A tryptophan displayed on a helix is the most distinctive residue of this site, with a run of loop residues alongside it. The target is a peptidoglycan binding-like domain-containing protein from a Candidatus Nealsonbacteria bacterium, and the binder is a nanobody of 118 residues. Every structure here is a model, and every verdict on binding is a prediction drawn from it rather than a measurement.

Target sequence: MTIEELKVKIAEISAFIAQLKAQIAQLLEKEVTEEIPANYRFTINLEYGQTNDDVRYLQIFLKAQGQEIYPEGIVSGWFGPLTKKAVIHFQEKYAQDILVPWELTAGTGFVGQTTRDKINEILGN

Starting nanobody: QVQLQESGGGLVQAGGSLRLSCAASGSITSGNAMGWYRQAPGKEREFVAAIFGRSSTNYADSVKGRFTISRDNAKNTVYLQMNSLKPEDTAVYYCAVSSDGDSRFAYWGQGTQVTVSS

Modelled complex:
Amino acid sequence: MTIEELKVKIAEISAFIAQLKAQIAQLLEKEVTEEIPANYRFTINLEYGQTNDDVRYLQIFLKAQGQEIYPEGIVSGWFGPLTKKAVIHFQEKYAQDILVPWELTAGTGFVGQTTRDKINEILGN
Amino acid sequence: QVQLQESGGGLVQAGGSLRLSCAASGSITSGNAMGWYRQAPGKEREFVAAIFGRSSTNYADSVKGRFTISRDNAKNTVYLQMNSLKPEDTAVYYCAVSSDGDSRFAYWGQGTQVTVSS
């Protein structure tokens, strides 16, 4: 390779590094906003396989409930297996309010009306 | 108001299979939970299986791995596939549906008899 070919390669690599640094900064800013918006209420059903901001807020809430509920504490916005387990732990902790009206004893992993009502009550919203 | 009609019950030998169906009148969406309960003579009604949303299923421990609940919202129908049936599965099986936004099962069918002979 010539010196000029090496200079062009360095410029291309430098531009690519700058793009990756911008992506990292954007992802880090997203991680720093680990708060549920003021007066937010859970108004829709949430379940395994969904990816959205309502799921991200659910994960923030579950993380705040402690390690017995959500030990992994991942705030990804994806309702995956770990989020489902955390929902089940939460539902079983509050079984009297969430599960007993359905005549259930085990958590469902489905964030439906009784689960949302309990979350919103705890949030004060 | 929702009306529920169960079908598919009957007599079957132990180890056999049955498929229960429950057709609902009126509009059913993923906001309506659907489930199955059963009651044997002299016993309290017990939970069997439920489906919440599209695919969030829950089963009693006594039926896990043998029974499968599914729903077809286009047909307003919930199904219970019962495999590896045992005599202790003998009961009247009731279909149940919540109203949209409800916190419990509000509508119940009249039941279908399942009898498992040994």
């Amino acid at each position: 390779m010539t010196i000029e070919e090496l200079k062009v390669k360095i410029a291309e690599i430098s531009a690519f590094i700058a793009q990756l640094k911008a992506q990292i900064a954007q992802l880090l800013e997203k991680e720093v906003t680990e708060e549920i918006p003021a007066n937010y209420r859970f108004t829709i059903n949430l379940e395994y396989g969904q990816t959205n901001d309502d799921v991200r807020y659910l994960q923030i809430f579950l993380k705040a409930q402690g390690q017995e509920i959500y030990p992994e504490g991942i705030v990804s916005g994806w309702f995956g297996p770990l989020t489902k387990k955390a929902v089940i732990h939460f539902q079983e902790k509050y079984a009297q309010d969430i599960l007993v009206p359905w005549e259930l004893t085990a958590g469902t992993g489905f964030v439906g009306q009784t689960t949302r009502d309990k979350i919103n009550e705890i949030l004060g919203n | 108001q929702v009306q529920l009609q169960e079908s598919g019950g009957g007599l079957v030998q132990a180890g056999g299979s049955l498929r229960l169906s429950c057709a609902a009148s009126g509009s059913i969406t993923s906001g309506n939970a659907m489930g199955w309960y059963r009651q044997a003579p002299g016993k309290e009604r017990e939970f069997v299986a439920a489906i919440f949303g599209r695919s969030s299923t829950n089963y009693a421990d006594s039926v896990k791995g043998r029974f499968t609940i599914s729903r077809d919202n286009a047909k307003n129908t919930v199904y219970l596939q019962m495999n590896s049936l045992k005599p202790e599965d003998t009961a009247v099986y009731y279909c149940a549906v919540s109203s949209d936004g409800d916190s419990r099962f509000a509508y119940w069918g009249q039941g279908t008899q399942v009898t498992v002979s040994s």

Numbering runs sequentially along each chain and follows no antibody scheme. Mutations are always in the binder, and each step is built on and compared with the current lead, initially the starting design.

In the starting model, the target's Trp102 is surrounded by the binder's Ala33 from CDR1, Phe52 from CDR2, and Ser98 and Phe105 from CDR3. In the framework, Tyr37 hydrogen-bonds to the backbone of that tryptophan, Arg45 forms a salt bridge with target Glu103, and Phe47 rests on target Leu104. CDR2 also reaches the target's loops at Glu47, Gly107, Thr108 and Phe110.

Step 1 makes Ser103Thr and Phe105Trp, both in CDR3, and the predicted strength of binding grows. Ser103 makes a backbone hydrogen bond to target Trp102, whereas the threonine, with its extra methyl group, instead lies against target Gln113 and Thr114. The new Trp105 keeps the phenylalanine's contact with Trp102 and adds a hydrogen bond to its backbone, something an indole NH allows. Elsewhere, binder Asn58 moves its hydrogen bond from the backbone of target Gly107 to that of Thr108. Either mutation could account for the gain, and both enter the current lead.

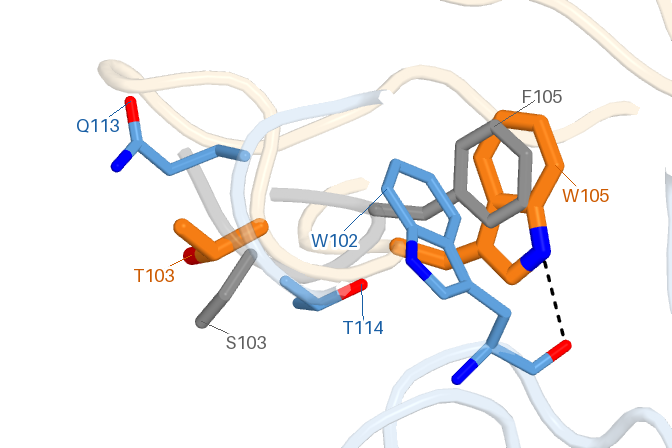
Ser103Thr and Phe105Trp beside target Trp102, Gln113 and Thr114, with old side chains in gray, new ones in orange and target residues in blue. The close-ups each come from a single predicted structure, whose polar contacts are dashed; some don't hold up in repeat predictions, and the text doesn't count them.

Given Asn58Glu in CDR2, the step 2 variant is expected to fall far short of the current lead. Glutamate stays in contact with target Thr108 and gains a salt bridge to target Lys84, but loses the hydrogen bond to the Thr108 backbone. An amide can donate a hydrogen bond and a carboxylate cannot, so a likely reading is that the short, neutral side chain fits this loop better than a longer, charged one. Asn58 stays.

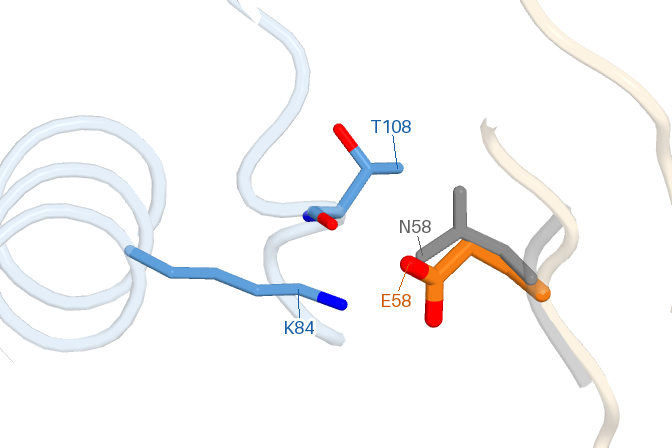
Asn58Glu with target Lys84 and Thr108.

Relative to the current lead, step 3's CDR2 pair, Phe52Tyr and Ser55Phe, makes the predicted interaction much weaker. In the lead, Phe52 sits against target Trp102, Thr108 and Phe110, while Ser55 only grazes target Glu47. The variant cannot be placed reliably on the target, so its contacts are unknown. A hydroxyl added in a largely nonpolar patch or a bulky ring next to Glu47 could be responsible, and neither mutation is kept.

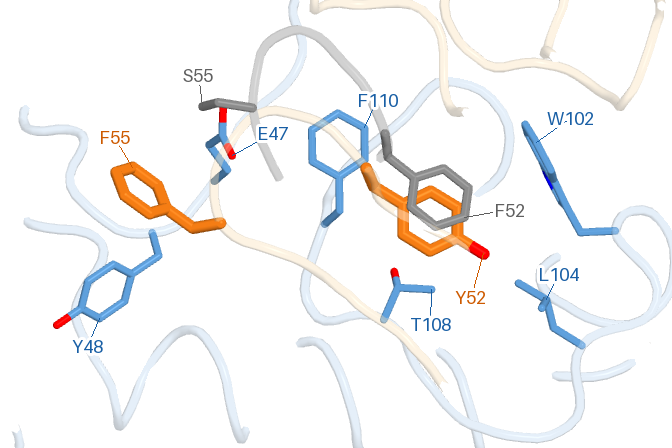
Phe52Tyr and Ser55Phe with target Glu47, Tyr48, Trp102, Leu104, Thr108 and Phe110.

For the binder carrying Ala33Lys in CDR1 and Ser56Ile in CDR2, step 4, the modeled association is strongly disfavored relative to the current lead. Ala33 fits against target Trp102, and Ser56 touches target Phe110 while hydrogen-bonding through its backbone to Glu47. No dependable binding mode emerges for the variant. A long, charged lysine may not fit where a methyl group meets the tryptophan, and isoleucine removes a hydroxyl near Glu47, but the two effects cannot be separated. Both are dropped.

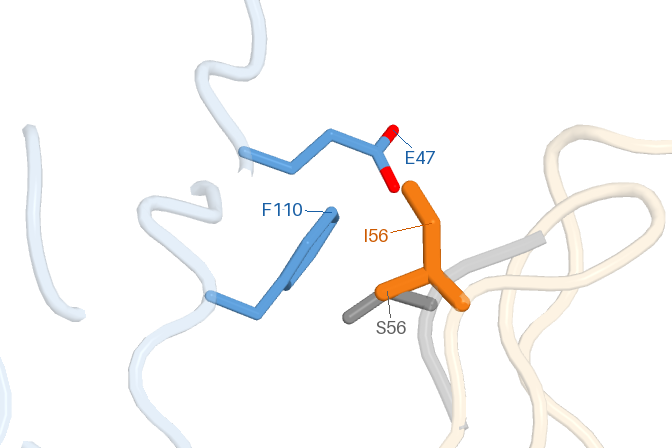
Ser56Ile, with the variant laid onto the earlier design's pose, near target Glu47 and Phe110.

Step 5 examines Phe52Ile together with Ser98Ala and Gly101Pro in CDR3. Predicted binding is greatly diminished. Phe52 and Ser98 both touch target Trp102 in the lead, and Gly101 just brushes target Gln113. The variant's position on the target is uncertain. With two neighbors of the tryptophan changed and the loop stiffened at once, no single cause stands out, and the current lead is unchanged.

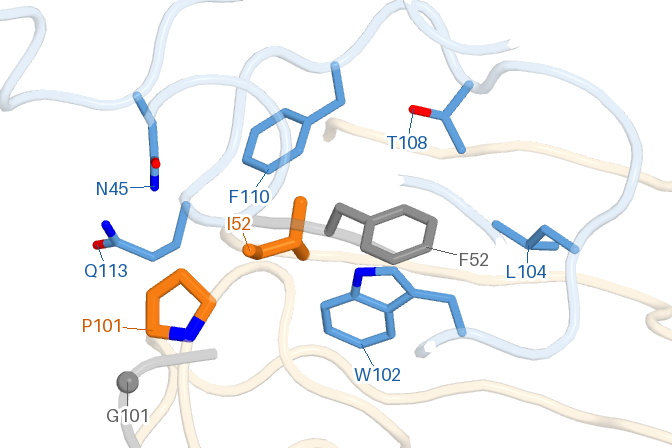
Phe52Ile and Gly101Pro, laid onto the earlier design's pose, with target Asn45, Trp102, Leu104, Thr108, Phe110 and Gln113.

The takeaway for step 6, Arg104Leu with Trp105Glu in CDR3, is that predicted binding deteriorates sharply. In the lead, Arg104 leans on target Pro101, and Trp105 both touches and hydrogen-bonds to target Trp102. The model gives no trustworthy arrangement for the variant. Replacing an aromatic partner of the tryptophan with a carboxylate is a plausible cause, especially near the acidic target Glu103, though the loss of the arginine may also count. The pair is set aside.

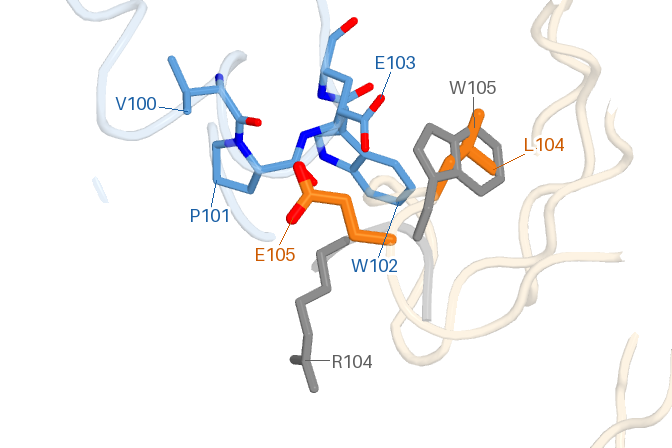
Arg104Leu and Trp105Glu, laid onto the earlier design's pose, with target Val100, Pro101, Trp102 and Glu103.

For the Phe52Ile variant of step 7, the computed strength of binding shrinks drastically. The phenylalanine's contacts with target Trp102, Thr108 and Phe110 give way to a complex too uncertain to read. Isoleucine is also hydrophobic, so the position seems to need the reach and flat face of the ring. This mutation alone could explain step 5, which leaves that step's other two mutations unjudged. Phe52 remains.

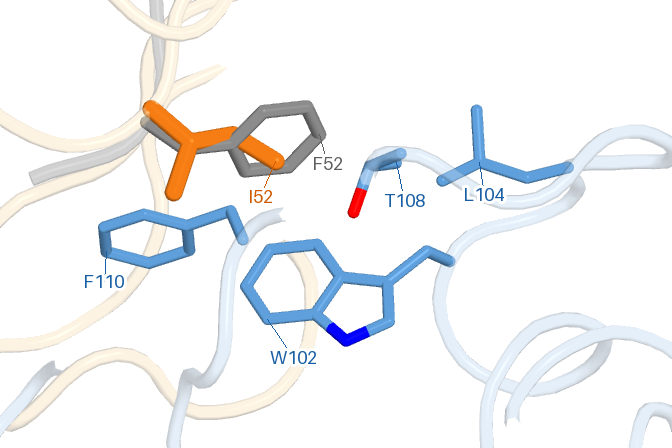
Phe52Ile with target Trp102, Leu104, Thr108 and Phe110.

Given Gly101Pro, Asp102Ser and Trp105Phe in CDR3, the step 8 variant is expected to surpass the current lead. Pro101 brushes target Gln113 as the glycine did, and Ser102, like the aspartate, has only glancing contact with target Trp102 and Gln113. The restored Phe105 still lies against Trp102 but gives up the backbone hydrogen bond, which is evidently dispensable here. These contacts do not explain the gain. Proline may help hold the loop in shape, or removing a negative charge may help, but neither is tested alone. All three mutations are carried forward.

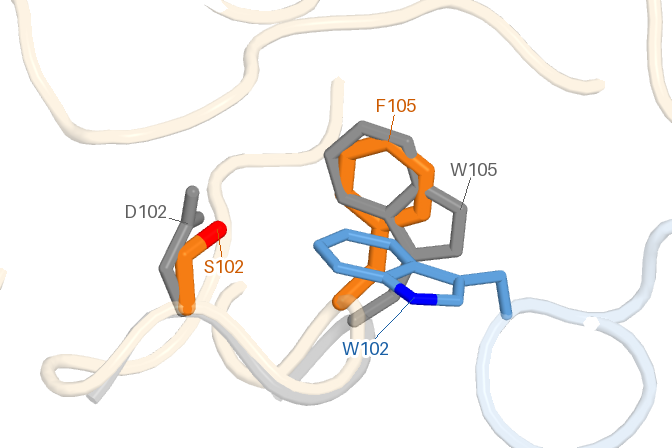
Trp105Phe and Asp102Ser next to target Trp102.

Relative to the current lead, Ser98Ala with Thr103Met in step 9 makes the modeled interaction far weaker. Ser98 touches target Trp102, and Thr103 now combines a backbone hydrogen bond to Trp102 with contacts to target Gln113 and Thr114. The variant finds no convincing placement. Methionine may be too long for the space beside that helix, or the serine hydroxyl may support the CDR3 conformation. Neither mutation is retained.

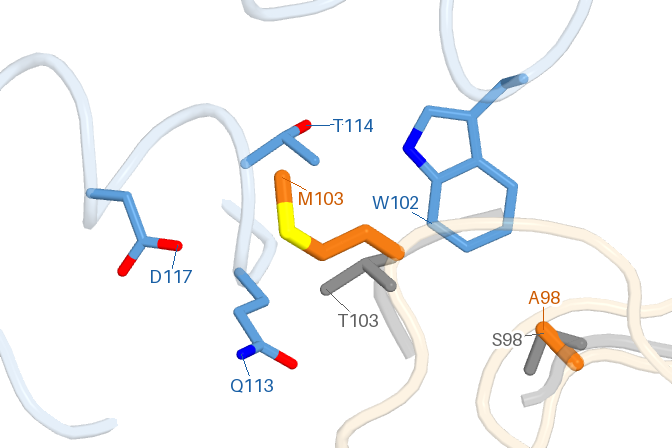
Thr103Met and Ser98Ala with target Trp102, Gln113, Thr114 and Asp117.

For the binder carrying Ser55Lys, Asn58Tyr and Ser102Val, step 10, the predicted association is heavily disfavored. Ser55 hydrogen-bonds to target Glu47 through both backbone and side chain in this lead, while the lysine makes no lasting contact despite its complementary charge. Tyr58 lies against target Thr108 and Phe110 but loses the hydrogen bond to the Thr108 backbone, and Val102 makes firmer contact with target Trp102. Elsewhere in the binder, Phe52 leaves Thr108, and Arg54 and Thr103 lose their backbone hydrogen bonds to Glu47 and Trp102, respectively. The added nonpolar contact apparently fails to repay the disrupted polar network, and the variant is discarded.

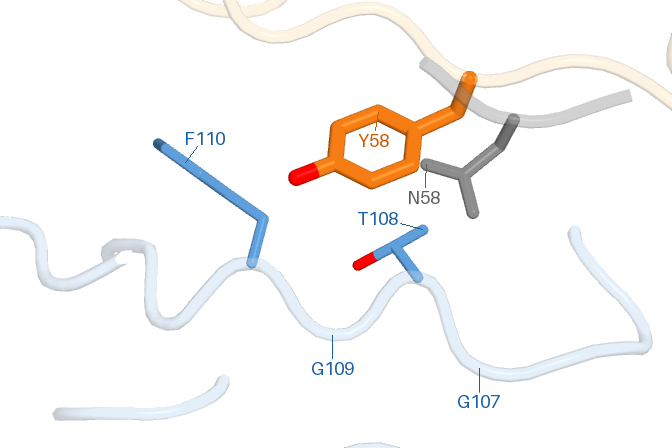
Asn58Tyr with target Gly107, Thr108, Gly109 and Phe110.

Step 11 examines Ser98Leu, Pro101Lys and Thr103Met, all in CDR3. Binding is predicted to be severely diminished. The lead's Ser98 and Thr103 engage target Trp102, and Thr103 and, faintly, Pro101 reach target Gln113. Where the variant sits is unresolved. Three larger side chains may crowd this surface, and Thr103Met is shared with step 9, which makes it a suspect without isolating it. The current lead stands.

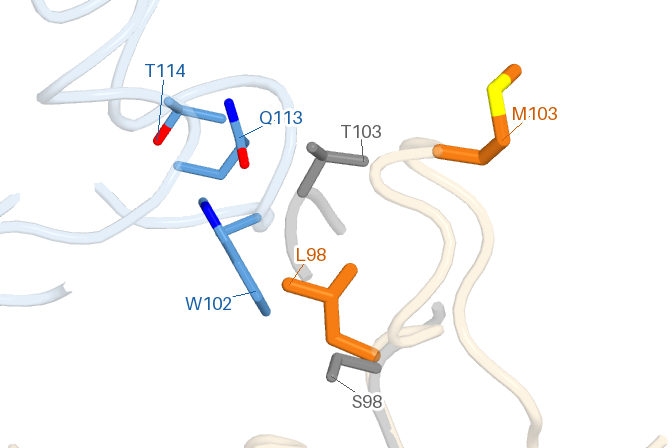
Thr103Met and Ser98Leu, laid onto the earlier design's pose, with target Trp102, Gln113 and Thr114.

For Phe52His, Ser102Leu and Thr103Asp in step 12, the upshot is that predicted binding deteriorates badly. Phe52 spans target Trp102, Leu104, Thr108 and Phe110 in this lead, Ser102 is peripheral, and Thr103 links Trp102 to Gln113 and Thr114. No reliable complex is obtained. Histidine offers a smaller, more polar ring and aspartate puts a charge where threonine fits closely, so either could hurt, as could the leucine. None is adopted.

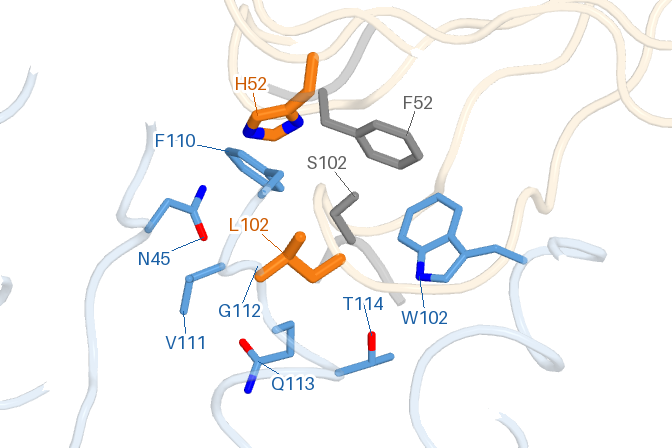
Phe52His and Ser102Leu, laid onto the earlier design's pose, with target Asn45, Trp102, Phe110, Val111, Gly112, Gln113 and Thr114.

For the Pro101Leu variant of step 13, the predicted strength of binding shrinks steeply. Leucine skims target Gln113 just as proline does, and the differences appear over in CDR2. Ser55 loses its backbone hydrogen bond to target Glu47, Ser56 loses its own hydrogen bond to that residue, and Asn58 switches from the backbone of target Thr108 to those of Ala106 and Gly107. This suggests that proline acts through the shape of CDR3 and the seating of the whole binder, so a residue with almost no contact can still matter. Pro101 is kept.

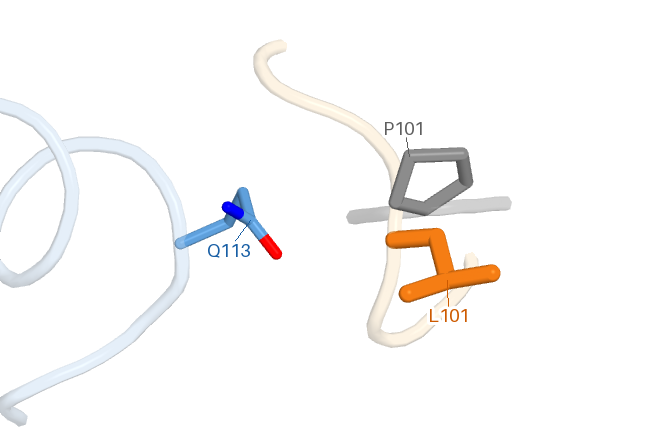
Pro101Leu beside target Gln113.

Given Phe52Ile, Thr103Ser and Arg104Pro, the step 14 variant is expected to fall well below the current lead. In the lead, Phe52 covers the patch from target Trp102 to Phe110, Thr103 touches target Gln113 and Thr114, and Arg104 only lightly meets target Pro101 and Trp102. The variant has no well-defined binding mode. Since Phe52Ile was enough to do this in step 7, little can be concluded about the two CDR3 mutations. All three are left behind.

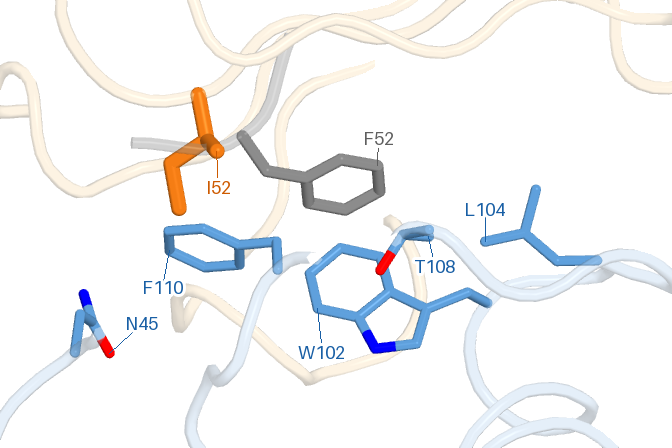
Phe52Ile, laid onto the earlier design's pose, with target Asn45, Trp102, Leu104, Thr108 and Phe110.

Relative to the current lead, Phe52Thr in step 15 makes the computed interaction much weaker. The ring's contacts with target Trp102, Leu104, Thr108 and Phe110 cannot be traced in the variant, whose placement is again unreliable. A small, polar, branched side chain probably leaves this patch unfilled. Together with the isoleucine result, and the tyrosine and histidine seen in combinations, this points to a need for a plain, nonpolar aromatic ring. Phe52 stays.

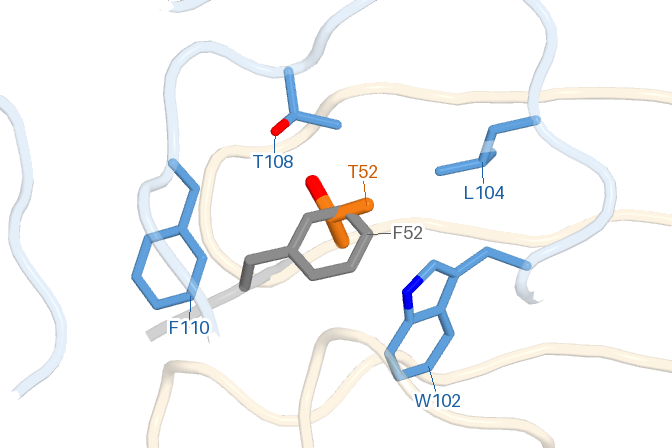
Phe52Thr with target Trp102, Leu104, Thr108 and Phe110.

For the binder carrying Ser56Thr in CDR2, step 16, the modeled association is favored over the current lead. Threonine preserves the serine's hydrogen bond to target Glu47 and its contact with target Phe110, and it also shows a backbone hydrogen bond to Glu47. Serine makes that bond in some models too, so the benefit may come instead from the added methyl group steadying the residue near Phe110. Unlike the isoleucine of step 4, threonine branches without giving up the hydroxyl. The mutation joins the current lead.

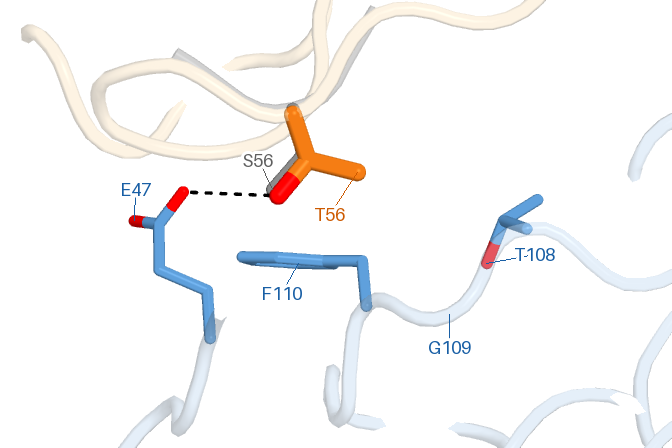
Ser56Thr with target Glu47, Thr108, Gly109 and Phe110.

Step 17 examines Thr56Ser and Asn58Phe. Predicted binding is markedly diminished. Ser56 retains the threonine's contacts with target Glu47 and Phe110. Phe58 spreads across target Leu104, Ala106, Gly107 and Thr108 but cannot make the asparagine's hydrogen bond to the Thr108 backbone. Undoing step 16 presumably costs something, yet the size of the drop suggests the phenylalanine contributes too, and the glutamate and tyrosine variants lose the same bond. Thr56 and Asn58 remain.

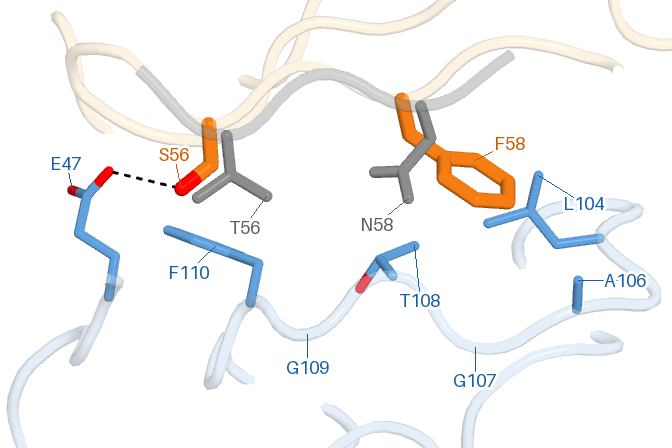
Asn58Phe and Thr56Ser with target Glu47, Leu104, Ala106, Gly107, Thr108, Gly109 and Phe110.

The verdict on step 18, Ser55Arg with Ser98His, is that predicted binding deteriorates greatly. Ser55 makes a backbone hydrogen bond to target Glu47 in the lead, and Ser98 sits against target Trp102. The variant cannot be positioned with any certainty, so there is no evidence that arginine pairs with the glutamate. Both mutations put bulk where a small residue approaches the target, and either may interfere. Neither is kept.

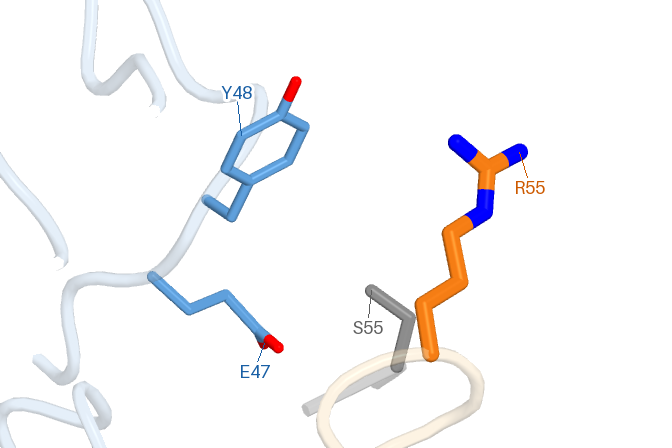
Ser55Arg, laid onto the earlier design's pose, near target Glu47 and Tyr48.

The best design overall is the lead from step 16, which differs from the start by Ser56Thr, Gly101Pro, Asp102Ser and Ser103Thr, with position 105 back at phenylalanine. It is predicted to bind far better than the starting nanobody, and its interface is modeled with confidence.

Final nanobody: QVQLQESGGGLVQAGGSLRLSCAASGSITSGNAMGWYRQAPGKEREFVAAIFGRSTTNYADSVKGRFTISRDNAKNTVYLQMNSLKPEDTAVYYCAVSSDPSTRFAYWGQGTQVTVSS

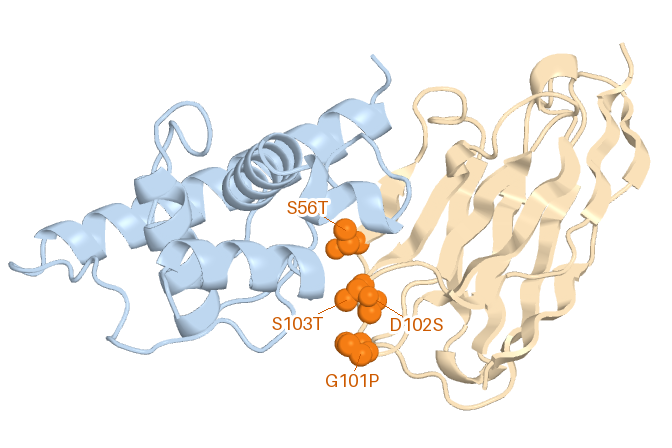
The whole final complex, with the target in pale blue, the binder in pale orange and the side chains that differ from the start as orange spheres.

The predictions favor a binder that encloses target Trp102 with aromatic and small side chains. Phe52 is the clearest requirement, linking that tryptophan to target Thr108 and Phe110. Position 105 accommodates phenylalanine or tryptophan, while Ala33 and Ser98 appear best left small, although they are only ever changed alongside other residues. Framework Tyr37, Arg45 and Phe47 hold target Trp102, Glu103 and Leu104, and are untested.

Around that core, the models prefer compact polar residues: Ser55 and Thr56 at target Glu47, Asn58 at the backbone of target Thr108, and Thr103 against target Gln113 and Thr114. Proline at binder position 101 is favored, probably for loop shape. The predictions argue against replacing the Phe52 ring, against long or bulky side chains at these close-fitting positions, and against trading the existing hydrogen bonds for a new salt bridge or a broader nonpolar contact.